Interviewer: The target is an alkaline-shock protein from Mogibacterium: MSNFDTTNGNINIDDQVIVGYITEEIYKIKGVSRMISSISDSFSKNIFGRDNGMNGVRIIRDDNNITINIHIIVYYGFNIPQVSYEIQSAIKNSIENLTGLTVDAVNISVEGIDQENS

The starting minibinder is: MSKEEEIEKKLDELIEELEKELLEMIKLGNDPDEYVFEKEKFKDKDGKPAARVIARPKDGDPNYKLVAAAVVN

Here is the predicted structure of the unmutated complex.
């Protein structure tokens, strides 16, 4: 009997490592222009990001559960619901496989459109 | 007019601008009628007055949103 999903899920993976991995996965999704890591004074595009780490990714861990909050700018011409779904699906699968944590939610905040998508 | 009333008026004007920005983002590939809009006034971490407008889908994925936000000058 295989026990690959055993109690060894107490791996001490630092939150900054998880955030970095999430960032890499997000940039693989077509349509993502960039992530915002801080509040900007820009009135156009509304490039606001509030993160508890870096690069517009914030995680909240509660025991074996994780909630992931992501702030992005999407390229013009991409379907925002579709891009968001692709990110959510990819992040949930990747993080659960990598860490053994249960991803309760991947919350996507689209905060602007980048009109330079040539 | 008091300083507080002037700030409140600026926040209301900012919210109208932010809502227009959100509508433009939505129209680029989506139907505005598929979203519920929320408007919020708050203080940023430096205590400056700010506003944001949030569009959440009425149906489908509850975990994404579109946001426009800015600080009053």

Designer: All structures and outcomes here are computed predictions, unverified by measurement.

Interviewer: Should the binder edits p.Tyr64His and p.Asn73Trp go forward?

Designer: No; they are predicted to undermine binding severely. Tyr64, on the binder's third strand, rests against target Ile80, Pro81 and Ser84, while binder Asn73 has no stable contact. The variant cannot be placed reliably. Smaller, more polar histidine may suit that patch poorly, but neither edit is isolated.

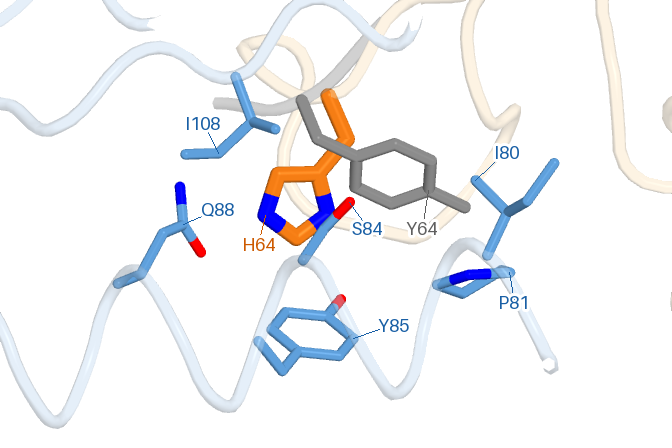
p.Tyr64His near target Ile80, Pro81 and Ser84, with the old side chain gray, the new orange and target residues blue. Dashes in these pictures mark polar contacts in a single prediction; the text counts only contacts that most of the models share.

Interviewer: What is the expected effect of p.Ala69Leu with p.Ala70Val?

Designer: They are expected to diminish binding. Neither third-strand alanine consistently touches the target, and the variant's placement is uncertain, so contacts don't explain the loss.

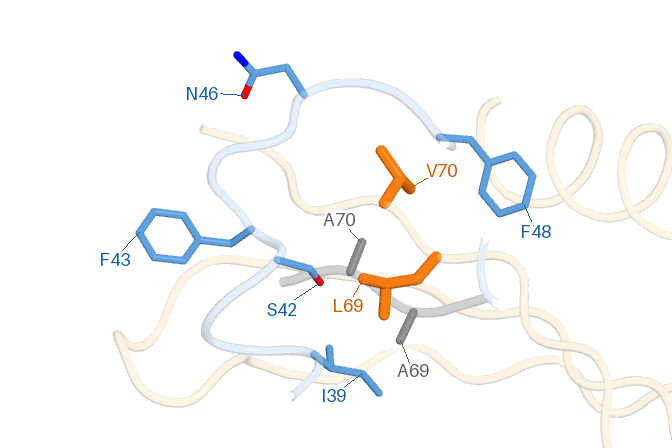
p.Ala69Leu and p.Ala70Val near target Ile39, Ser42 and Phe43.

Interviewer: Is binding diminished with p.Leu18Tyr and p.Val67Asn?

Designer: Yes, in the prediction. Leu18, in the binder's first helix, has no lasting target contact, but binder Val67 forms backbone hydrogen bonding with target Val110. No clear binding mode emerges for the variant. Asparagine favors strands less than valine does, which might loosen that pairing.

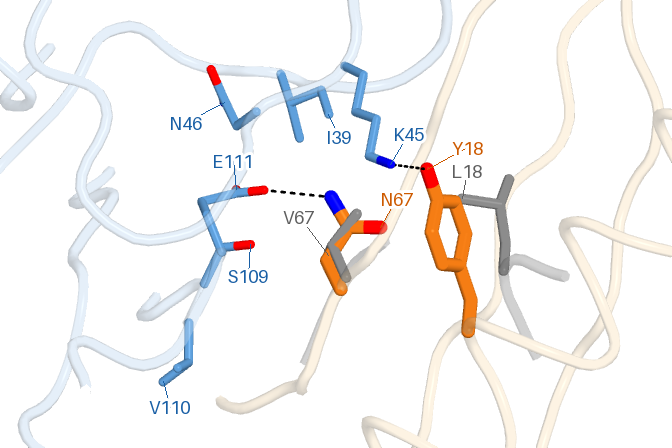
p.Val67Asn and p.Leu18Tyr, with target Ser109, Val110 and Glu111.

Interviewer: Should p.Tyr35Ala, p.Asn63His, p.Lys65Phe and p.Ala68Asn be kept?

Designer: No; they seem to undermine modelled binding. Binder Asn63 and Lys65 pair with the target backbone at Ile108, and Lys65 also at Val110. Binder Tyr35 only grazes target Pro81, and binder Ala68 has no regular partner. The pairing may be disturbed, but there is no dependable complex to inspect.

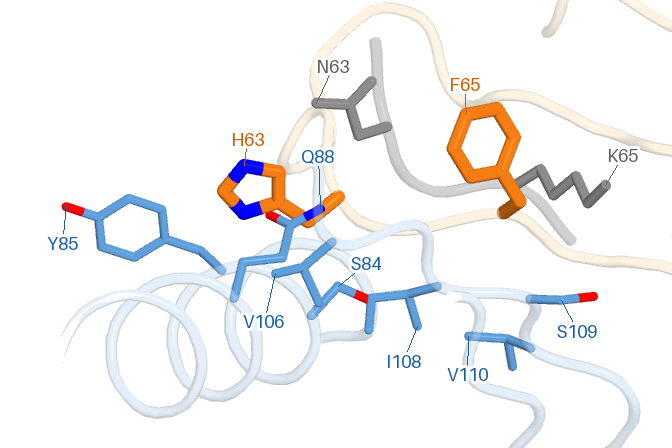
p.Asn63His and p.Lys65Phe, overlaid on the parent's pose, near target Gln88, Ile108 and Val110.

Interviewer: What should we expect from p.Met25His and p.Leu66Val?

Designer: Weaker predicted binding. Met25 on the binder's helix meets target Gly112 and Ile113, and Leu66 on its third strand meets target Ile80. The new contacts are uncertain, though both edits could reduce hydrophobic coverage.

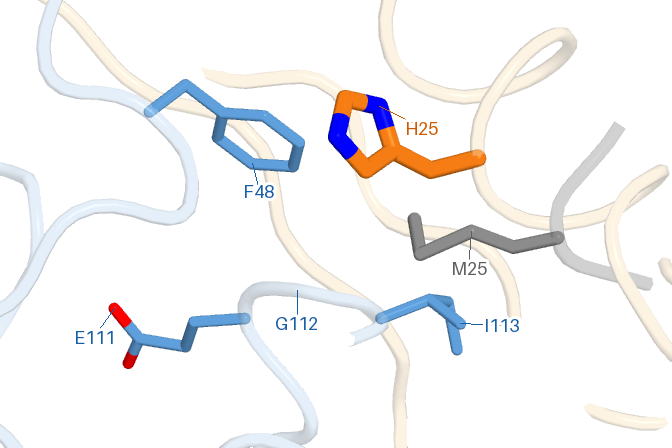
p.Met25His near target Glu111, Gly112 and Ile113.

Interviewer: Does p.Val67Tyr alone diminish binding?

Designer: Yes, predicted binding falls sharply. The parent's backbone bond to target Val110 gives way to an unresolved complex. Even where the backbone does the bonding, the side chain seems to matter; a compact, branched one may hold the strand in shape.

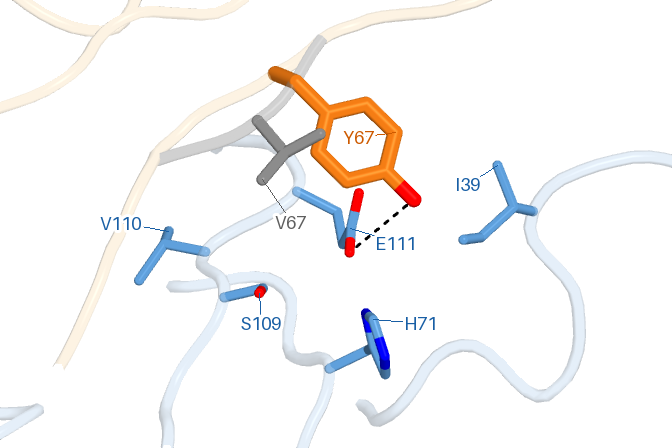
p.Val67Tyr near target Ser109, Val110 and Glu111.

Interviewer: Should p.Leu28Arg, p.Lys65Ile and p.Ala68Lys advance?

Designer: Yes; they are predicted to boost binding, and this variant replaces the start as the parent. The binder shifts: its Lys68 gains a hydrogen bond to the backbone of target Glu111, and its Met25 reaches target Val110. Its Ile65 preserves the strand pairing, while its Arg28 keeps target Tyr76 but loses Ile113. The added bond and isoleucine's strand preference may both help.

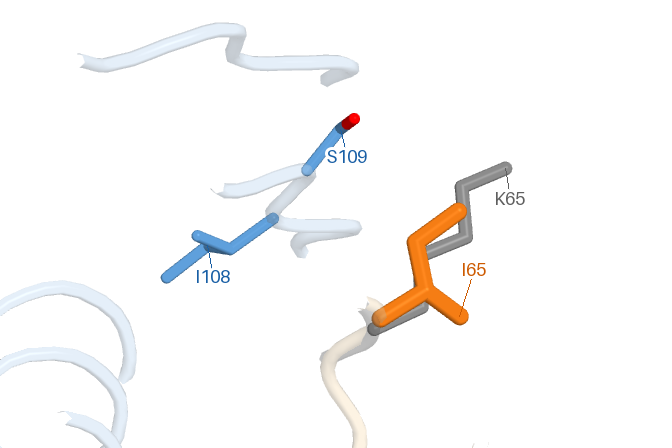
p.Lys65Ile beside target Ile108 and Ser109.

Interviewer: What effect is expected from p.Pro62Asp and p.Tyr64Asp?

Designer: Greatly diminished binding is expected. The parent's Pro62 lies against target Tyr85, and its Tyr64 against target Ile80, Pro81, Ser84 and Ile108. The variant finds no convincing fit, plausibly because burying charges on this largely nonpolar surface is costly.

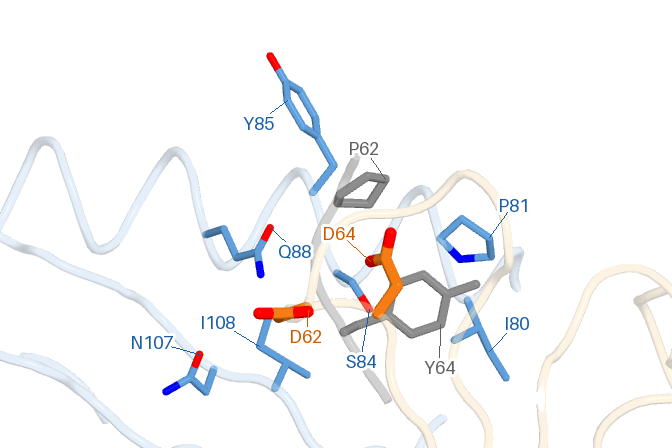
p.Tyr64Asp and p.Pro62Asp, overlaid on the parent's pose, near target Ile80, Pro81 and Tyr85.

Interviewer: Is binding diminished in the p.Ile54Thr variant?

Designer: Yes, it is predicted to be. This second-strand position has no persistent target contact before or after, so the interface offers no explanation.

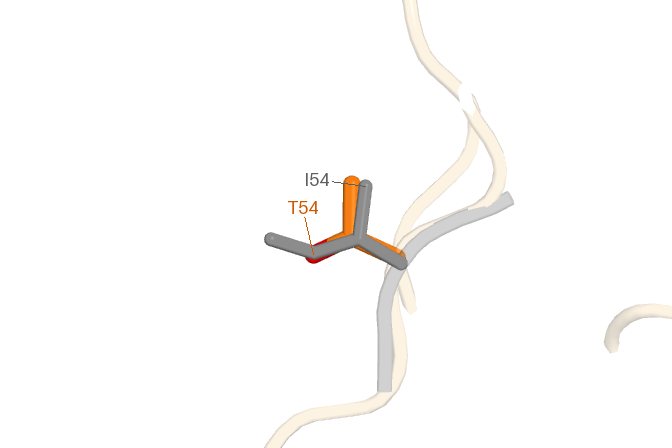
p.Ile54Thr, with no target residue close enough to draw.

Interviewer: Should p.Ile26Ser, p.Arg28Leu, p.Ala69Glu and p.Val71Thr go forward?

Designer: Yes; computed binding improves, making this the parent. Binder Glu69 keeps alanine's contact with target Ile39 and adds hydrogen bonds to that residue's backbone and to target Ser38. These may outweigh repulsion from nearby target Glu111. Binder Leu28 regains target Ile113, and binder Leu66 gains target Val110, so credit is hard to assign. Binder position 26 stays out of steady contact, and 71 still just brushes target Ile39.

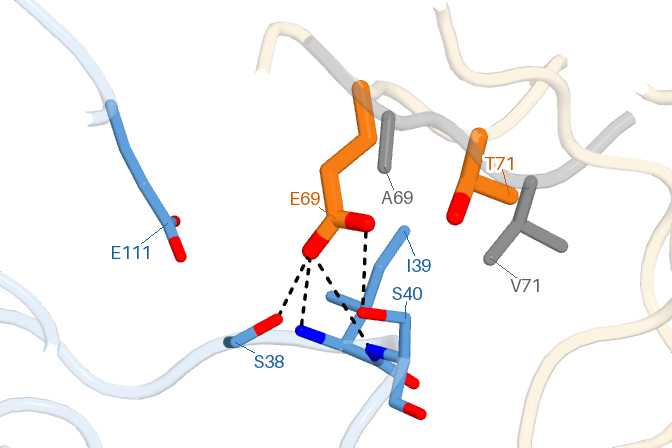
p.Ala69Glu and p.Val71Thr near target Ser38, Ile39 and Glu111.

Interviewer: What is expected of p.Tyr64Pro, p.Val67Ile and p.Glu69Ala?

Designer: A large drop in predicted binding. Binder Pro64 loses target Ile80 and Pro81, though it gains Val110, and binder Ala69 gives up glutamate's hydrogen bonds. Binder Ile67 retains valine's contacts. Both losses probably matter, and proline may also distort the strand.

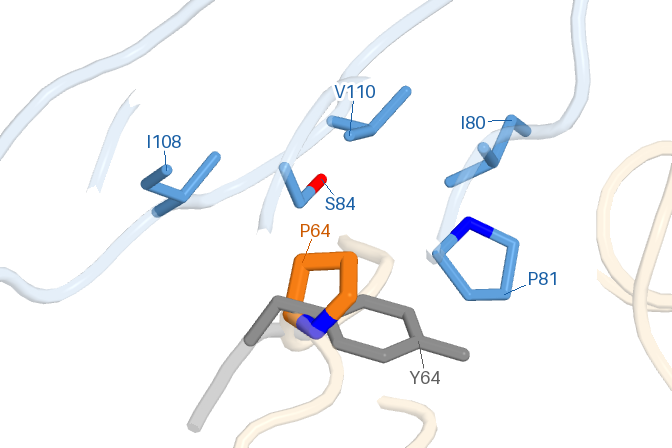
p.Tyr64Pro near target Ile80, Pro81, Ser84 and Ile108.

Interviewer: Do p.Met25Tyr, p.Asn63Thr, p.Leu66Val and p.Val67Met diminish binding?

Designer: Yes, greatly, as modelled. Binder Tyr25 loses target Val110 and Glu111, binder Val66 hardly reaches target Ile80 and Val110, and binder Tyr64 leaves Ile80. Binder Met67 keeps the old contacts. New hydrogen bonds, including binder Thr63 to target Gln88, apparently cannot offset the thinner packing.

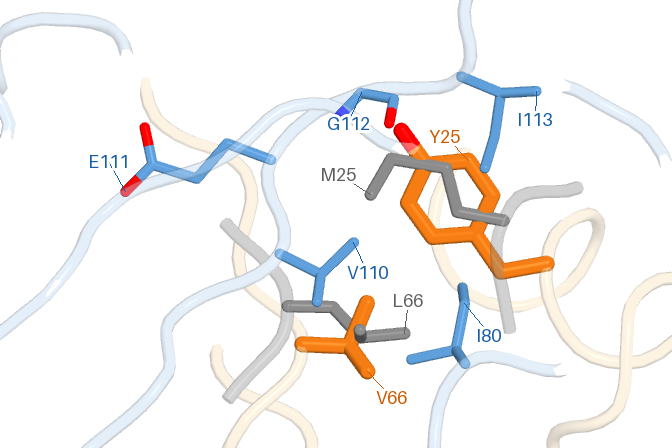
p.Met25Tyr and p.Leu66Val near target Ile80, Val110 and Ile113.

Interviewer: Should p.Leu28Asn, p.Pro32Asp, p.Pro62Ser and p.Lys68Ala be kept?

Designer: No; predicted binding is far weaker. The variant has no reliable placement, but probably sacrifices binder Leu28's packing against target Tyr76 and Ile113, and binder Lys68's bond to target Glu111. The prolines contribute little contact, though they may stiffen the binder's loops.

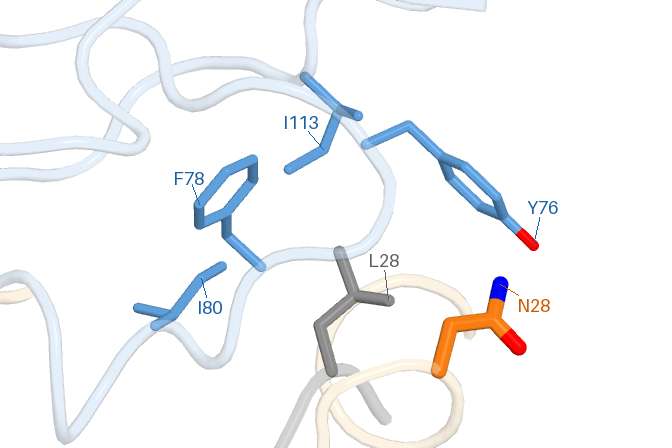
p.Leu28Asn, overlaid on the parent's pose, near target Tyr76 and Ile113.

Interviewer: What is the expected effect of p.Gly29Ala and p.Asp33Val?

Designer: They are expected to enhance binding, and both enter the parent. In the binder's helix, position 29 trades a faint contact with target Asn79 for faint ones with Ile80 and Ile113. Binder Val33, in a loop, newly grazes target Pro81. Binder Lys45 gains backbone pairing with target Ile39, so the benefit may be indirect.

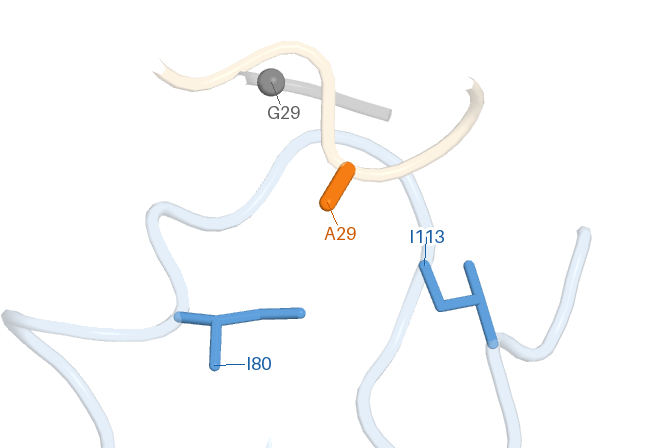
p.Gly29Ala near target Ile80 and Ile113, with the old binder overlaid on the new pose.

Interviewer: Is binding diminished by p.Met25Leu and p.Glu69Tyr?

Designer: Yes, predicted binding is diminished, so neither is kept. Binder Leu25 loses target Val110 and Glu111, and binder Tyr69 exchanges glutamate's hydrogen bonds for glancing contacts. Binder Phe42 and Lys45 also release target Ile39, suggesting a looser hold on that loop.

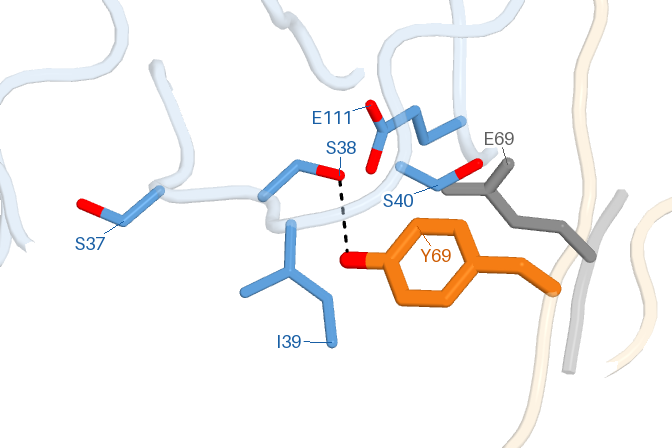
p.Glu69Tyr near target Ser38, Ile39 and Glu111.

Interviewer: Should p.Ala29Gly go forward?

Designer: Yes; it seems to boost predicted binding, and the edit stays. Binder Gly29 skims target Phe78, Asn79 and Ile80, where alanine brushed Ile80 and Ile113. Binder Asp61 replaces Asn63 in bonding to target Gln88, binder Ile65 gains target Phe43, and binder Leu28 loses target Gln115. Removing the methyl group may let the interface settle differently. The gain in the round that introduced alanine now points to binder Val33, although its light contact hardly explains why.

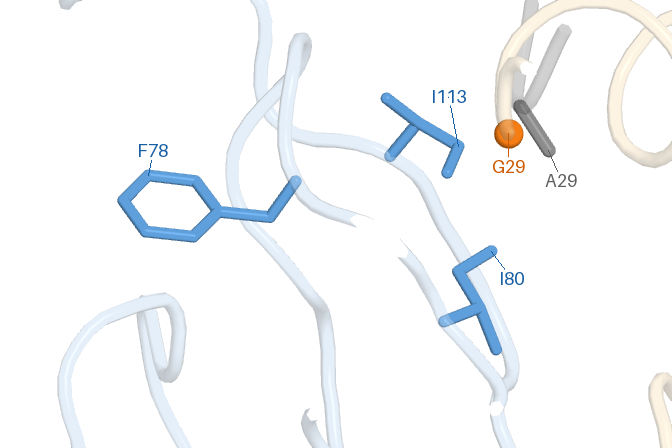
p.Ala29Gly near target Phe78, Ile80 and Ile113.

Interviewer: Which design ranks best overall?

Designer: That glycine variant, predicted to bind far better than the start: MSKEEEIEKKLDELIEELEKELLEMSKLGNDPVEYVFEKEKFKDKDGKPAARVIARPKDGDPNYILVKEATVN

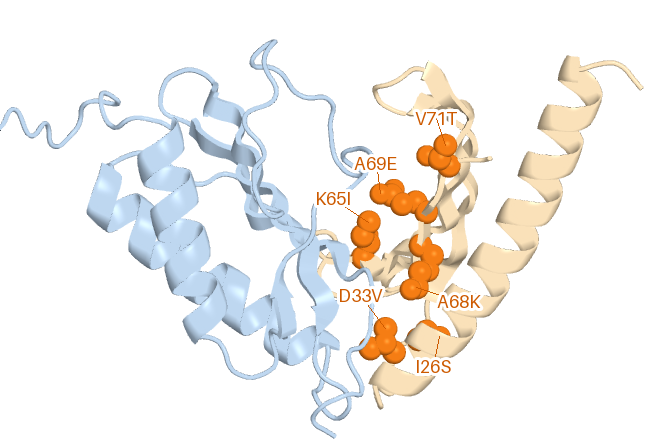
The final complex, with the target pale blue, the binder pale orange and side chains differing from the start as orange spheres.

Interviewer: What does this target want from a binder?

Designer: The predictions favor backbone pairing from binder positions 63, 65 and 67 to target Ile108 and Val110, with branched side chains at 65 and 67. They favor hydrophobic cover around it: binder Tyr64 and Leu66 over target Ile80, and binder Met25 and Leu28 over target Ile113. Long polar side chains suit the strand's far end, where binder Lys68 bonds to target Glu111 and binder Glu69 to target Ser38 and Ile39.

The predictions disfavor tyrosine at binder position 67. From combined edits, they also argue against replacing binder Tyr64, Met25 or Glu69, or shortening Leu66.